A tryptophan on a beta strand stood out at the binding site on bacterial ribonuclease HII, amid hydrophobic side chains and a scattering of lysines. Every effect on binding described here, like every structure, was predicted by computer rather than measured.

The target had this sequence: MIAGIDEAGRGALAGPVVAACVMFIEDSRENNTYIDSKKLSKKKRQFLFNKLTDSNAIIKWSLINHKIIDKINILNATLKAMSNCIKKLPIVPNKIIIDGNKTPIIENMHIEACINGDNLINEISAASIIAKVIRDTIMTKYQYYFPNFNFKKHKGYATKEHYLELSKYGPCKIHRKTFNLNFQLPLF

The starting design, an 87-residue minibinder, had this one: MAKIKSIDEIEDAETADELVEAFSEILEALKKGKISIEAAQLLLAILIEQAGEIYDDELTDKLQEALQKLIKKDLRREDDDDDDDDD

Predicted structure:
Amino acid sequence: MIAGIDEAGRGALAGPVVAACVMFIEDSRENNTYIDSKKLSKKKRQFLFNKLTDSNAIIKWSLINHKIIDKINILNATLKAMSNCIKKLPIVPNKIIIDGNKTPIIENMHIEACINGDNLINEISAASIIAKVIRDTIMTKYQYYFPNFNFKKHKGYATKEHYLELSKYGPCKIHRKTFNLNFQLPLF
Amino acid sequence: MAKIKSIDEIEDAETADELVEAFSEILEALKKGKISIEAAQLLLAILIEQAGEIYDDELTDKLQEALQKLIKKDLRREDDDDDDDDD
């Protein structure tokens, strides 16, 4: 039994980072169903989120907010979110595979990194869907509370629109204060 | 319990009892139609963050299950209403 882990929001200027872990039980395993999930439309991704959460798959997720990100940095916050998911697993998997090149160290767990794992490992692709849908939903709701920022569209990422909003209004409560929040153009 | 704690009050909470009270307030307000499902999702997300900050793993798990159910309910509502008007 393999558990796959991915995160969403590591590169954003605002909001939480969300890690998710998915483990398929033998009867619910689906061949390559979730591979290439990053190419999916919003509607198809939401469909797959509902399919996952209707199944008997083991799904765990965790978020780490902007205040903790500022305190321990984004790398450690991401690893902490992943560790929280692993600690919540009701069954110890044979192997945990994490998208990327960094893993937490957890006693008595076999953990490997897989670069581009969300394109290669069905469990990681499923975790990518969970993390992204949860984080995107949260960021969309933050626009409701912080209407000067188009969080519904840019999800807190470093787009030109987001930098213009920061220049005009200053950072809001959920901005990561330790990140570079100023758009800086080369002088030349 | 006529009043829902603000985001600031949730973020200042230091005990599980304060967070459980806030959770109950959110659920009751949602049932009574005093807040939208969108607002409830945001408040639950903030509760989850704060439960993690006080290291209450059991409460965090319960709050995450509740948020996941609301997200699923909200997404299912959108799918049922949006069969012909895809972007």

Its third and fourth helices supplied most of the interface, with help from the first. Each candidate carried a mutation in the baseline, meaning the best binder design up to that point.

The first candidate had serine in place of Glu38, a helix 3 residue that rested against the target's Lys141. Predicted affinity increased, and this became the baseline. The serine kept that contact and added a hydrogen bond to the lysine, while binder Leu42 reached target Tyr145. The shorter side chain may have allowed a closer fit.

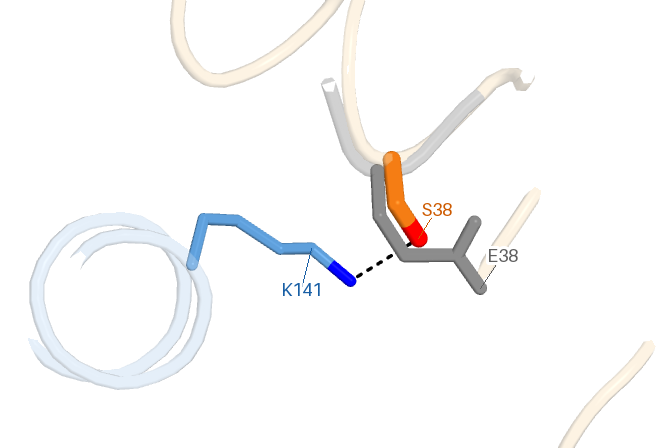
Serine (orange) in place of Glu38 (gray), with the target's Lys141 (blue). These views use one predicted model apiece and draw its polar contacts as dashes; only those that persist from model to model count as bonds in the text.

Next came phenylalanine in place of Ile71, which sat on helix 4 among the target's Phe49, Ile134 and Thr137. This was a far poorer predicted binder and was dropped. No reliable pose emerged, so crowding by the larger ring was only a plausible guess.

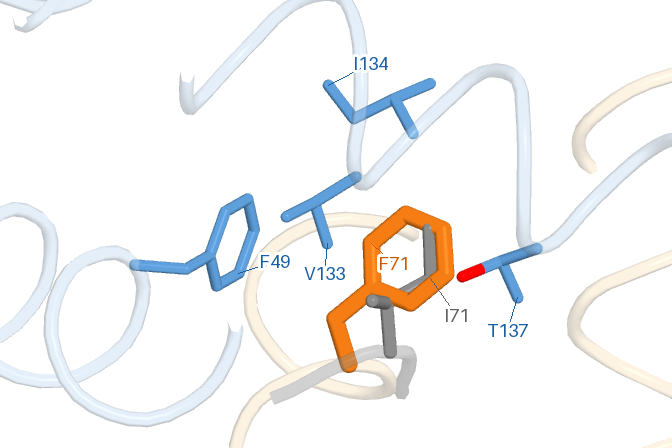
Phenylalanine in place of Ile71, with target Phe49, Val133, Ile134 and Thr137.

Arginine in place of Ile71 brought a long, charged side chain to the same patch. Predicted affinity decreased sharply, and isoleucine stayed. Again the binder could not be placed with confidence; both bulk and charge probably suited this largely nonpolar spot badly.

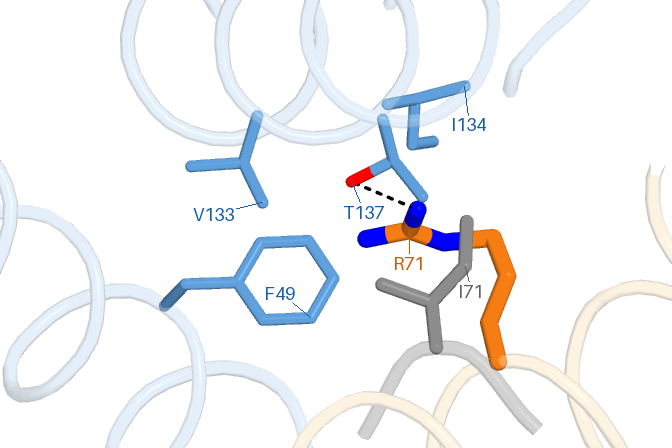
Arginine in place of Ile71, with target Phe49, Val133, Ile134 and Thr137.

On helix 3, glycine in place of Glu49 removed a side chain that lay against the target's Leu63 and Asn65. The mutation was predicted to improve binding and joined Ser38 in the baseline. Glycine only grazed those residues and target Ile68. Elsewhere, binder Gln50 gained a hydrogen bond to target Lys67, and binder Gln41 lost contact with target Lys141. Glycine usually costs a helix some stability, so removing a carboxylate from beside a leucine may have outweighed that cost.

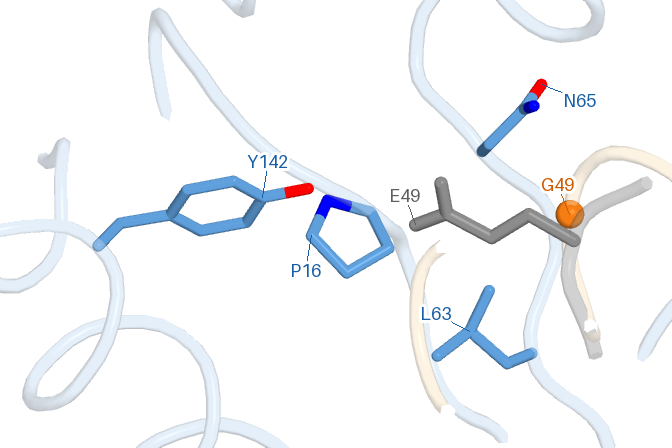
Glycine in place of Glu49, with target Pro16, Leu63, Asn65 and Tyr142.

One position back, leucine in place of Ile48 reshaped another contact with the target's Leu63. Predicted affinity hardly moved, and the baseline stood. The leucine touched target Trp61 as well as Leu63, but apparently either hydrophobic isomer filled the space adequately.

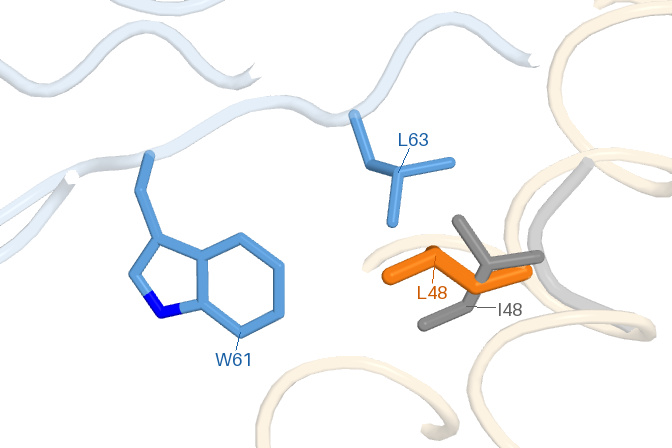
Leucine in place of Ile48, with target Trp61 and Leu63.

Another candidate had proline in place of Gln64, which reached from helix 4 to lie on the target's Trp61 and hydrogen bond to the backbone of both Trp61 and Leu63. It was predicted to impair binding severely and was discarded. The binder adopted a different pose, with no lasting contact from the proline. Proline cannot donate those hydrogen bonds and tends to kink helices, and either could have mattered.

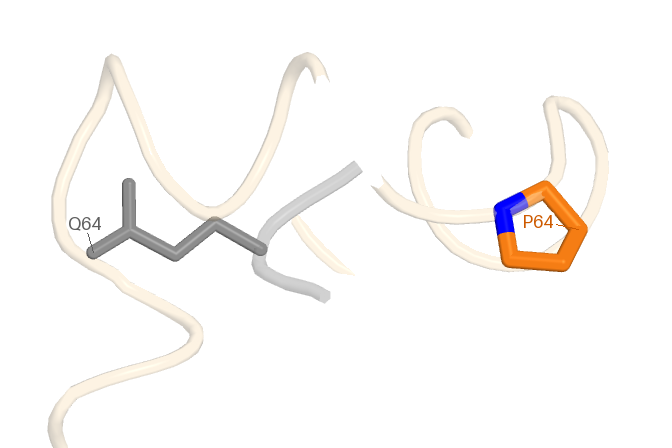
Proline in place of Gln64, with the old binder superimposed on the new pose.

Valine in place of Gly52 added bulk where helix 3 just brushed the target's Ile68. This was neither a better nor a poorer predicted binder, so glycine remained. Valine did settle against Ile68, and the contacts did not explain why that brought no gain.

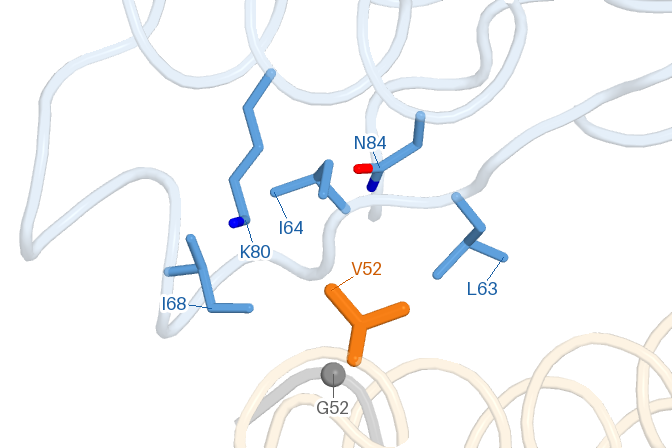
Valine in place of Gly52, with target Leu63, Ile64, Ile68, Lys80 and Asn84.

Then came arginine in place of Lys72 on helix 4. The lysine touched the target's Thr53, hydrogen bonded to its backbone and formed a salt bridge with target Asp54. Predicted affinity held level, and the mutation was not kept. Arginine reproduced all of these interactions, suggesting that either long cation would serve. Binder Glu11 also picked up a backbone hydrogen bond with target Lys67.

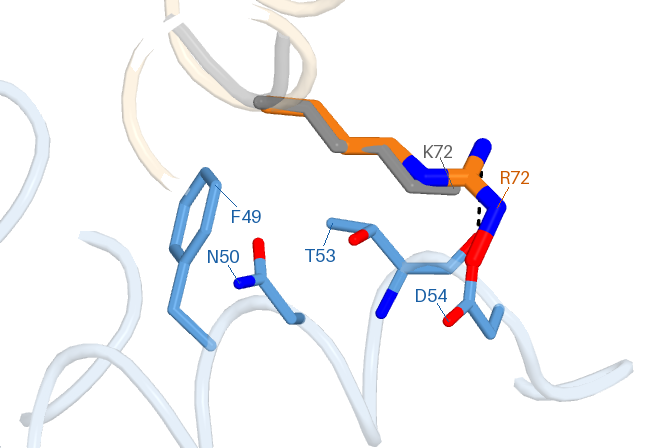
Arginine in place of Lys72, with target Phe49, Asn50, Thr53 and Asp54.

Phenylalanine in place of Ile71 returned, now on the baseline containing Gly49, where the isoleucine still met the target's Phe49, Ile134 and Thr137. A steep decrease in predicted affinity ruled it out. The ring reached the same partners, but the binder shifted: its Leu75 left target Phe49, while its Glu11 gained a backbone hydrogen bond with target Lys67. The patch seemed unable to take a larger residue without displacing the helix.

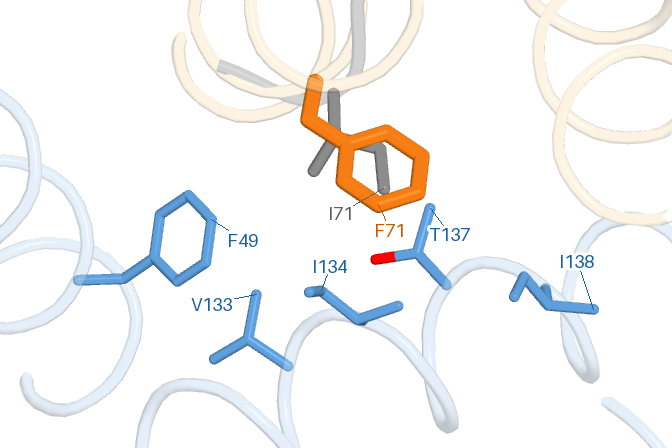
Phenylalanine in place of Ile71, with target Phe49, Val133, Ile134, Thr137 and Ile138.

Methionine in place of Ala39 lengthened a helix 3 residue that had no consistent partner on the target. Predicted binding was much the same, and alanine was retained. Methionine found no partner either, which probably explained the indifference.

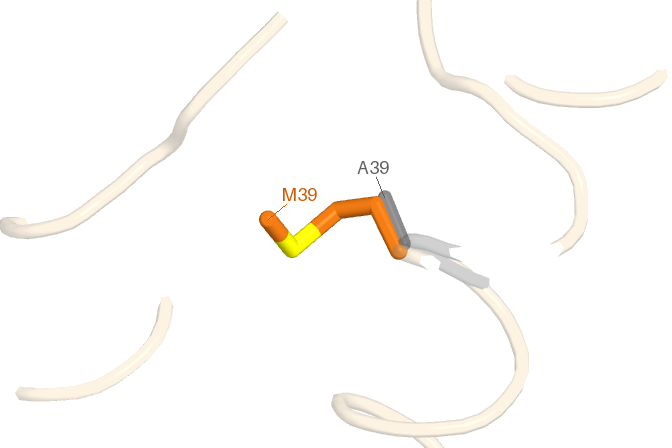
Methionine in place of Ala39, with no target residue close enough to show.

Over on helix 1, proline in place of Glu11 took away a salt bridge to the target's Lys173. The candidate was a comparable predicted binder and was not adopted. Proline made no stable contact, and target Lys67 lost its hydrogen bond to binder Gln50 and its salt bridge to binder Glu53, while binder Ile7 met target Phe146. Those polar links may have contributed little, or the new packing may have compensated.

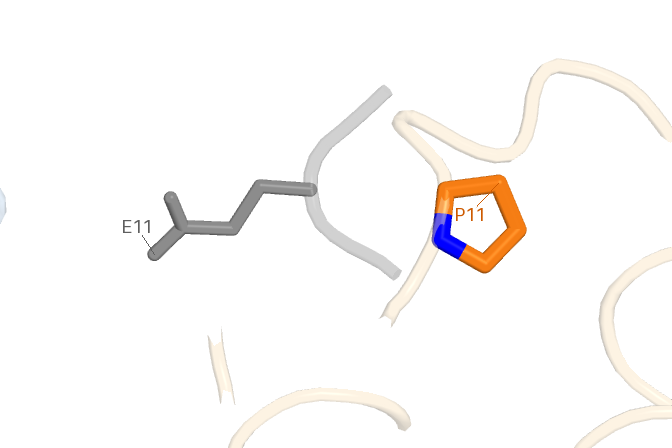
Proline in place of Glu11, with the old binder superimposed on the new pose.

Asparagine in place of Gln64 shortened the amide that bonded to the target's backbone at Trp61 and Leu63. Predicted affinity was essentially unchanged, so the baseline kept glutamine. Asparagine preserved the packing and backbone bond at Trp61, though not the bond at Leu63, and binder Asp61 came to rest on target Lys88. An amide that still reached the strand appeared sufficient.

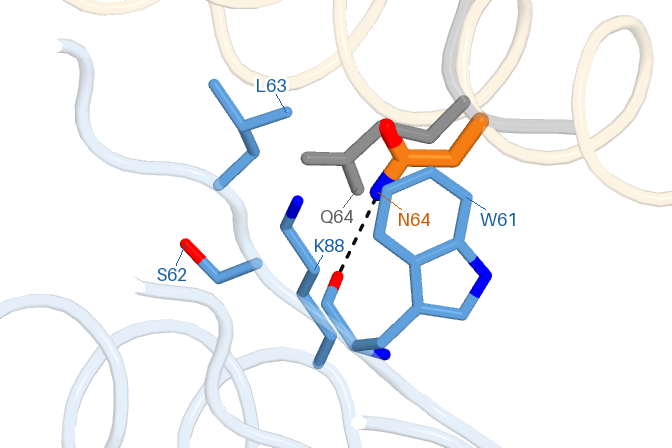
Asparagine in place of Gln64, with target Trp61, Ser62, Leu63 and Lys88.

Lysine in place of Glu11 reversed the charge paired with the target's Lys173. It was predicted neither to improve nor to impair binding, and was left behind. The new lysine only skimmed target Lys67 and Lys173, and binder Gln50 lost its hydrogen bond to Lys67. Together with the proline result, this suggested that the Glu11 salt bridge was dispensable.

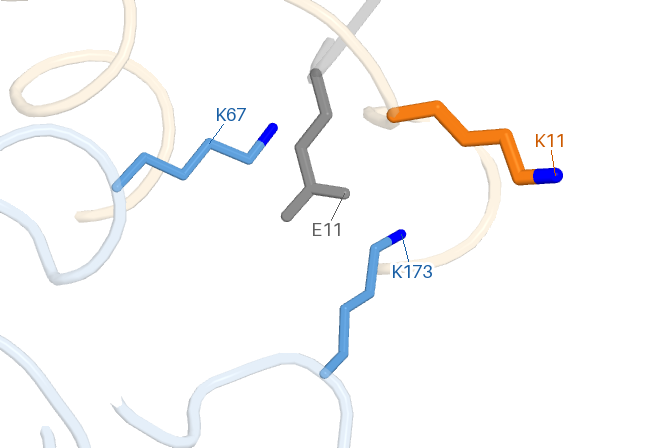
Lysine in place of Glu11, with target Lys67 and Lys173.

Also on helix 1, asparagine in place of Asp8 neutralized another salt-bridge partner of the target's Lys173. Little happened to predicted affinity, and aspartate stayed. The asparagine hydrogen bonded to the same lysine, perhaps a fair exchange, since water weakens exposed charge pairs.

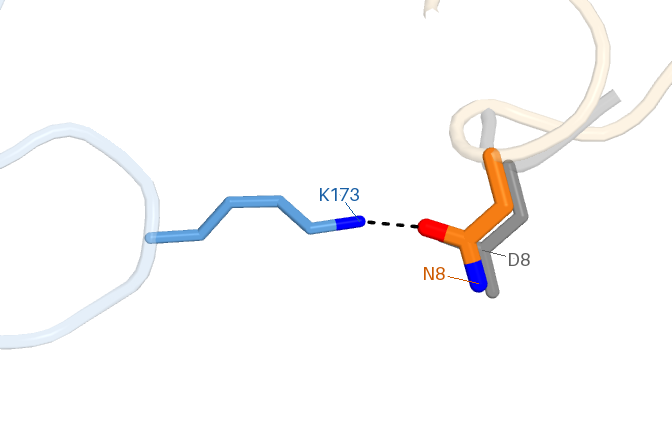
Asparagine in place of Asp8, with target Lys173.

Glutamate in place of Ile48 put a charge where helix 3 leaned on the target's Leu63. The result was a much poorer predicted binder, and it was rejected. In a shifted pose, glutamate left Leu63, lay against target Trp61 and formed a salt bridge with target Lys88. Binder Gln50 and Glu53 lost their polar links to the target, and new contacts from binder Glu11, Ile71 and Lys72 did not make up the difference. Since leucine had been tolerated, the likely requirement here was hydrophobicity.

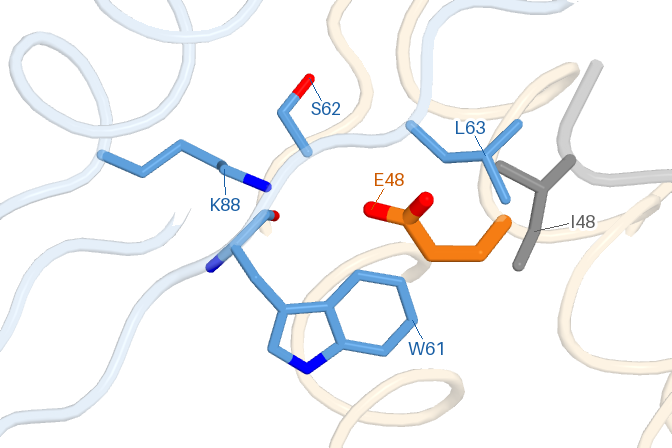
Glutamate in place of Ile48, with target Trp61, Ser62, Leu63 and Lys88.

Arginine in place of Gln50 altered the helix 3 residue that hydrogen bonded to the target's Lys67. Predicted affinity stayed about where it was, and the baseline did not change. Arginine made only glancing contact with target Asn65. Binder Glu53 and Arg76 lost their salt bridges to target Lys67 and Asp54, respectively, while binder Asp61 gained packing on target Lys88. Once more, individual charge pairs seemed to count for little.

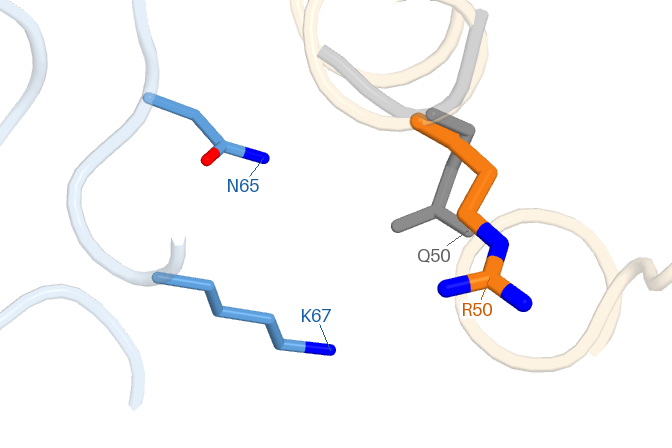
Arginine in place of Gln50, with target Asn65 and Lys67.

The best design overall therefore carried serine in place of Glu38 and glycine in place of Glu49. It was a far better predicted binder than the starting design, with a confidently modelled interface.

Its sequence was: MAKIKSIDEIEDAETADELVEAFSEILEALKKGKISISAAQLLLAILIGQAGEIYDDELTDKLQEALQKLIKKDLRREDDDDDDDDD

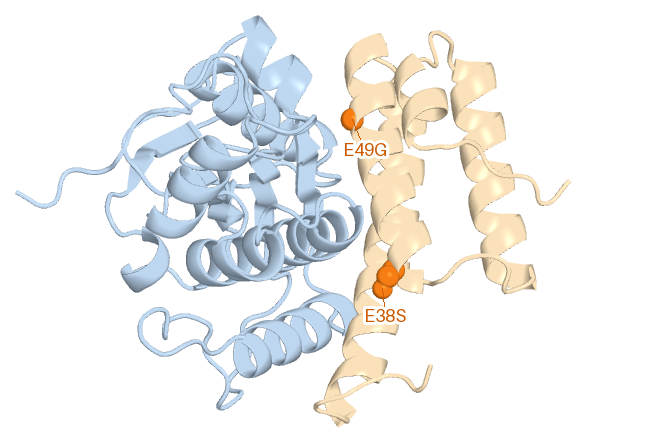
The whole final complex, with the target pale blue, the binder pale orange and the mutated positions, Ser38 and Gly49, as orange spheres.

So what did this target want from a binder? The predictions favored medium-sized aliphatic side chains on its hydrophobic patches: isoleucine at binder position 71, against target Phe49, Ile134 and Thr137, and isoleucine or leucine at 48, against target Leu63. At binder position 64 they favored an amide, glutamine or asparagine, able to reach the target's backbone at Trp61. Binder Leu67 and Gln68 also lay on that tryptophan, although neither was varied.

Along helix 3, the predictions preferred small, uncharged residues to the original glutamates, with serine at 38 beside target Lys141 and glycine at 49 near target Leu63. They tolerated the changes tried at binder positions 8, 11, 39, 50, 52 and 72, where an extra contact did not by itself bring a gain. What they argued against was a bulkier residue at 71, a negative charge at 48 and a proline at 64.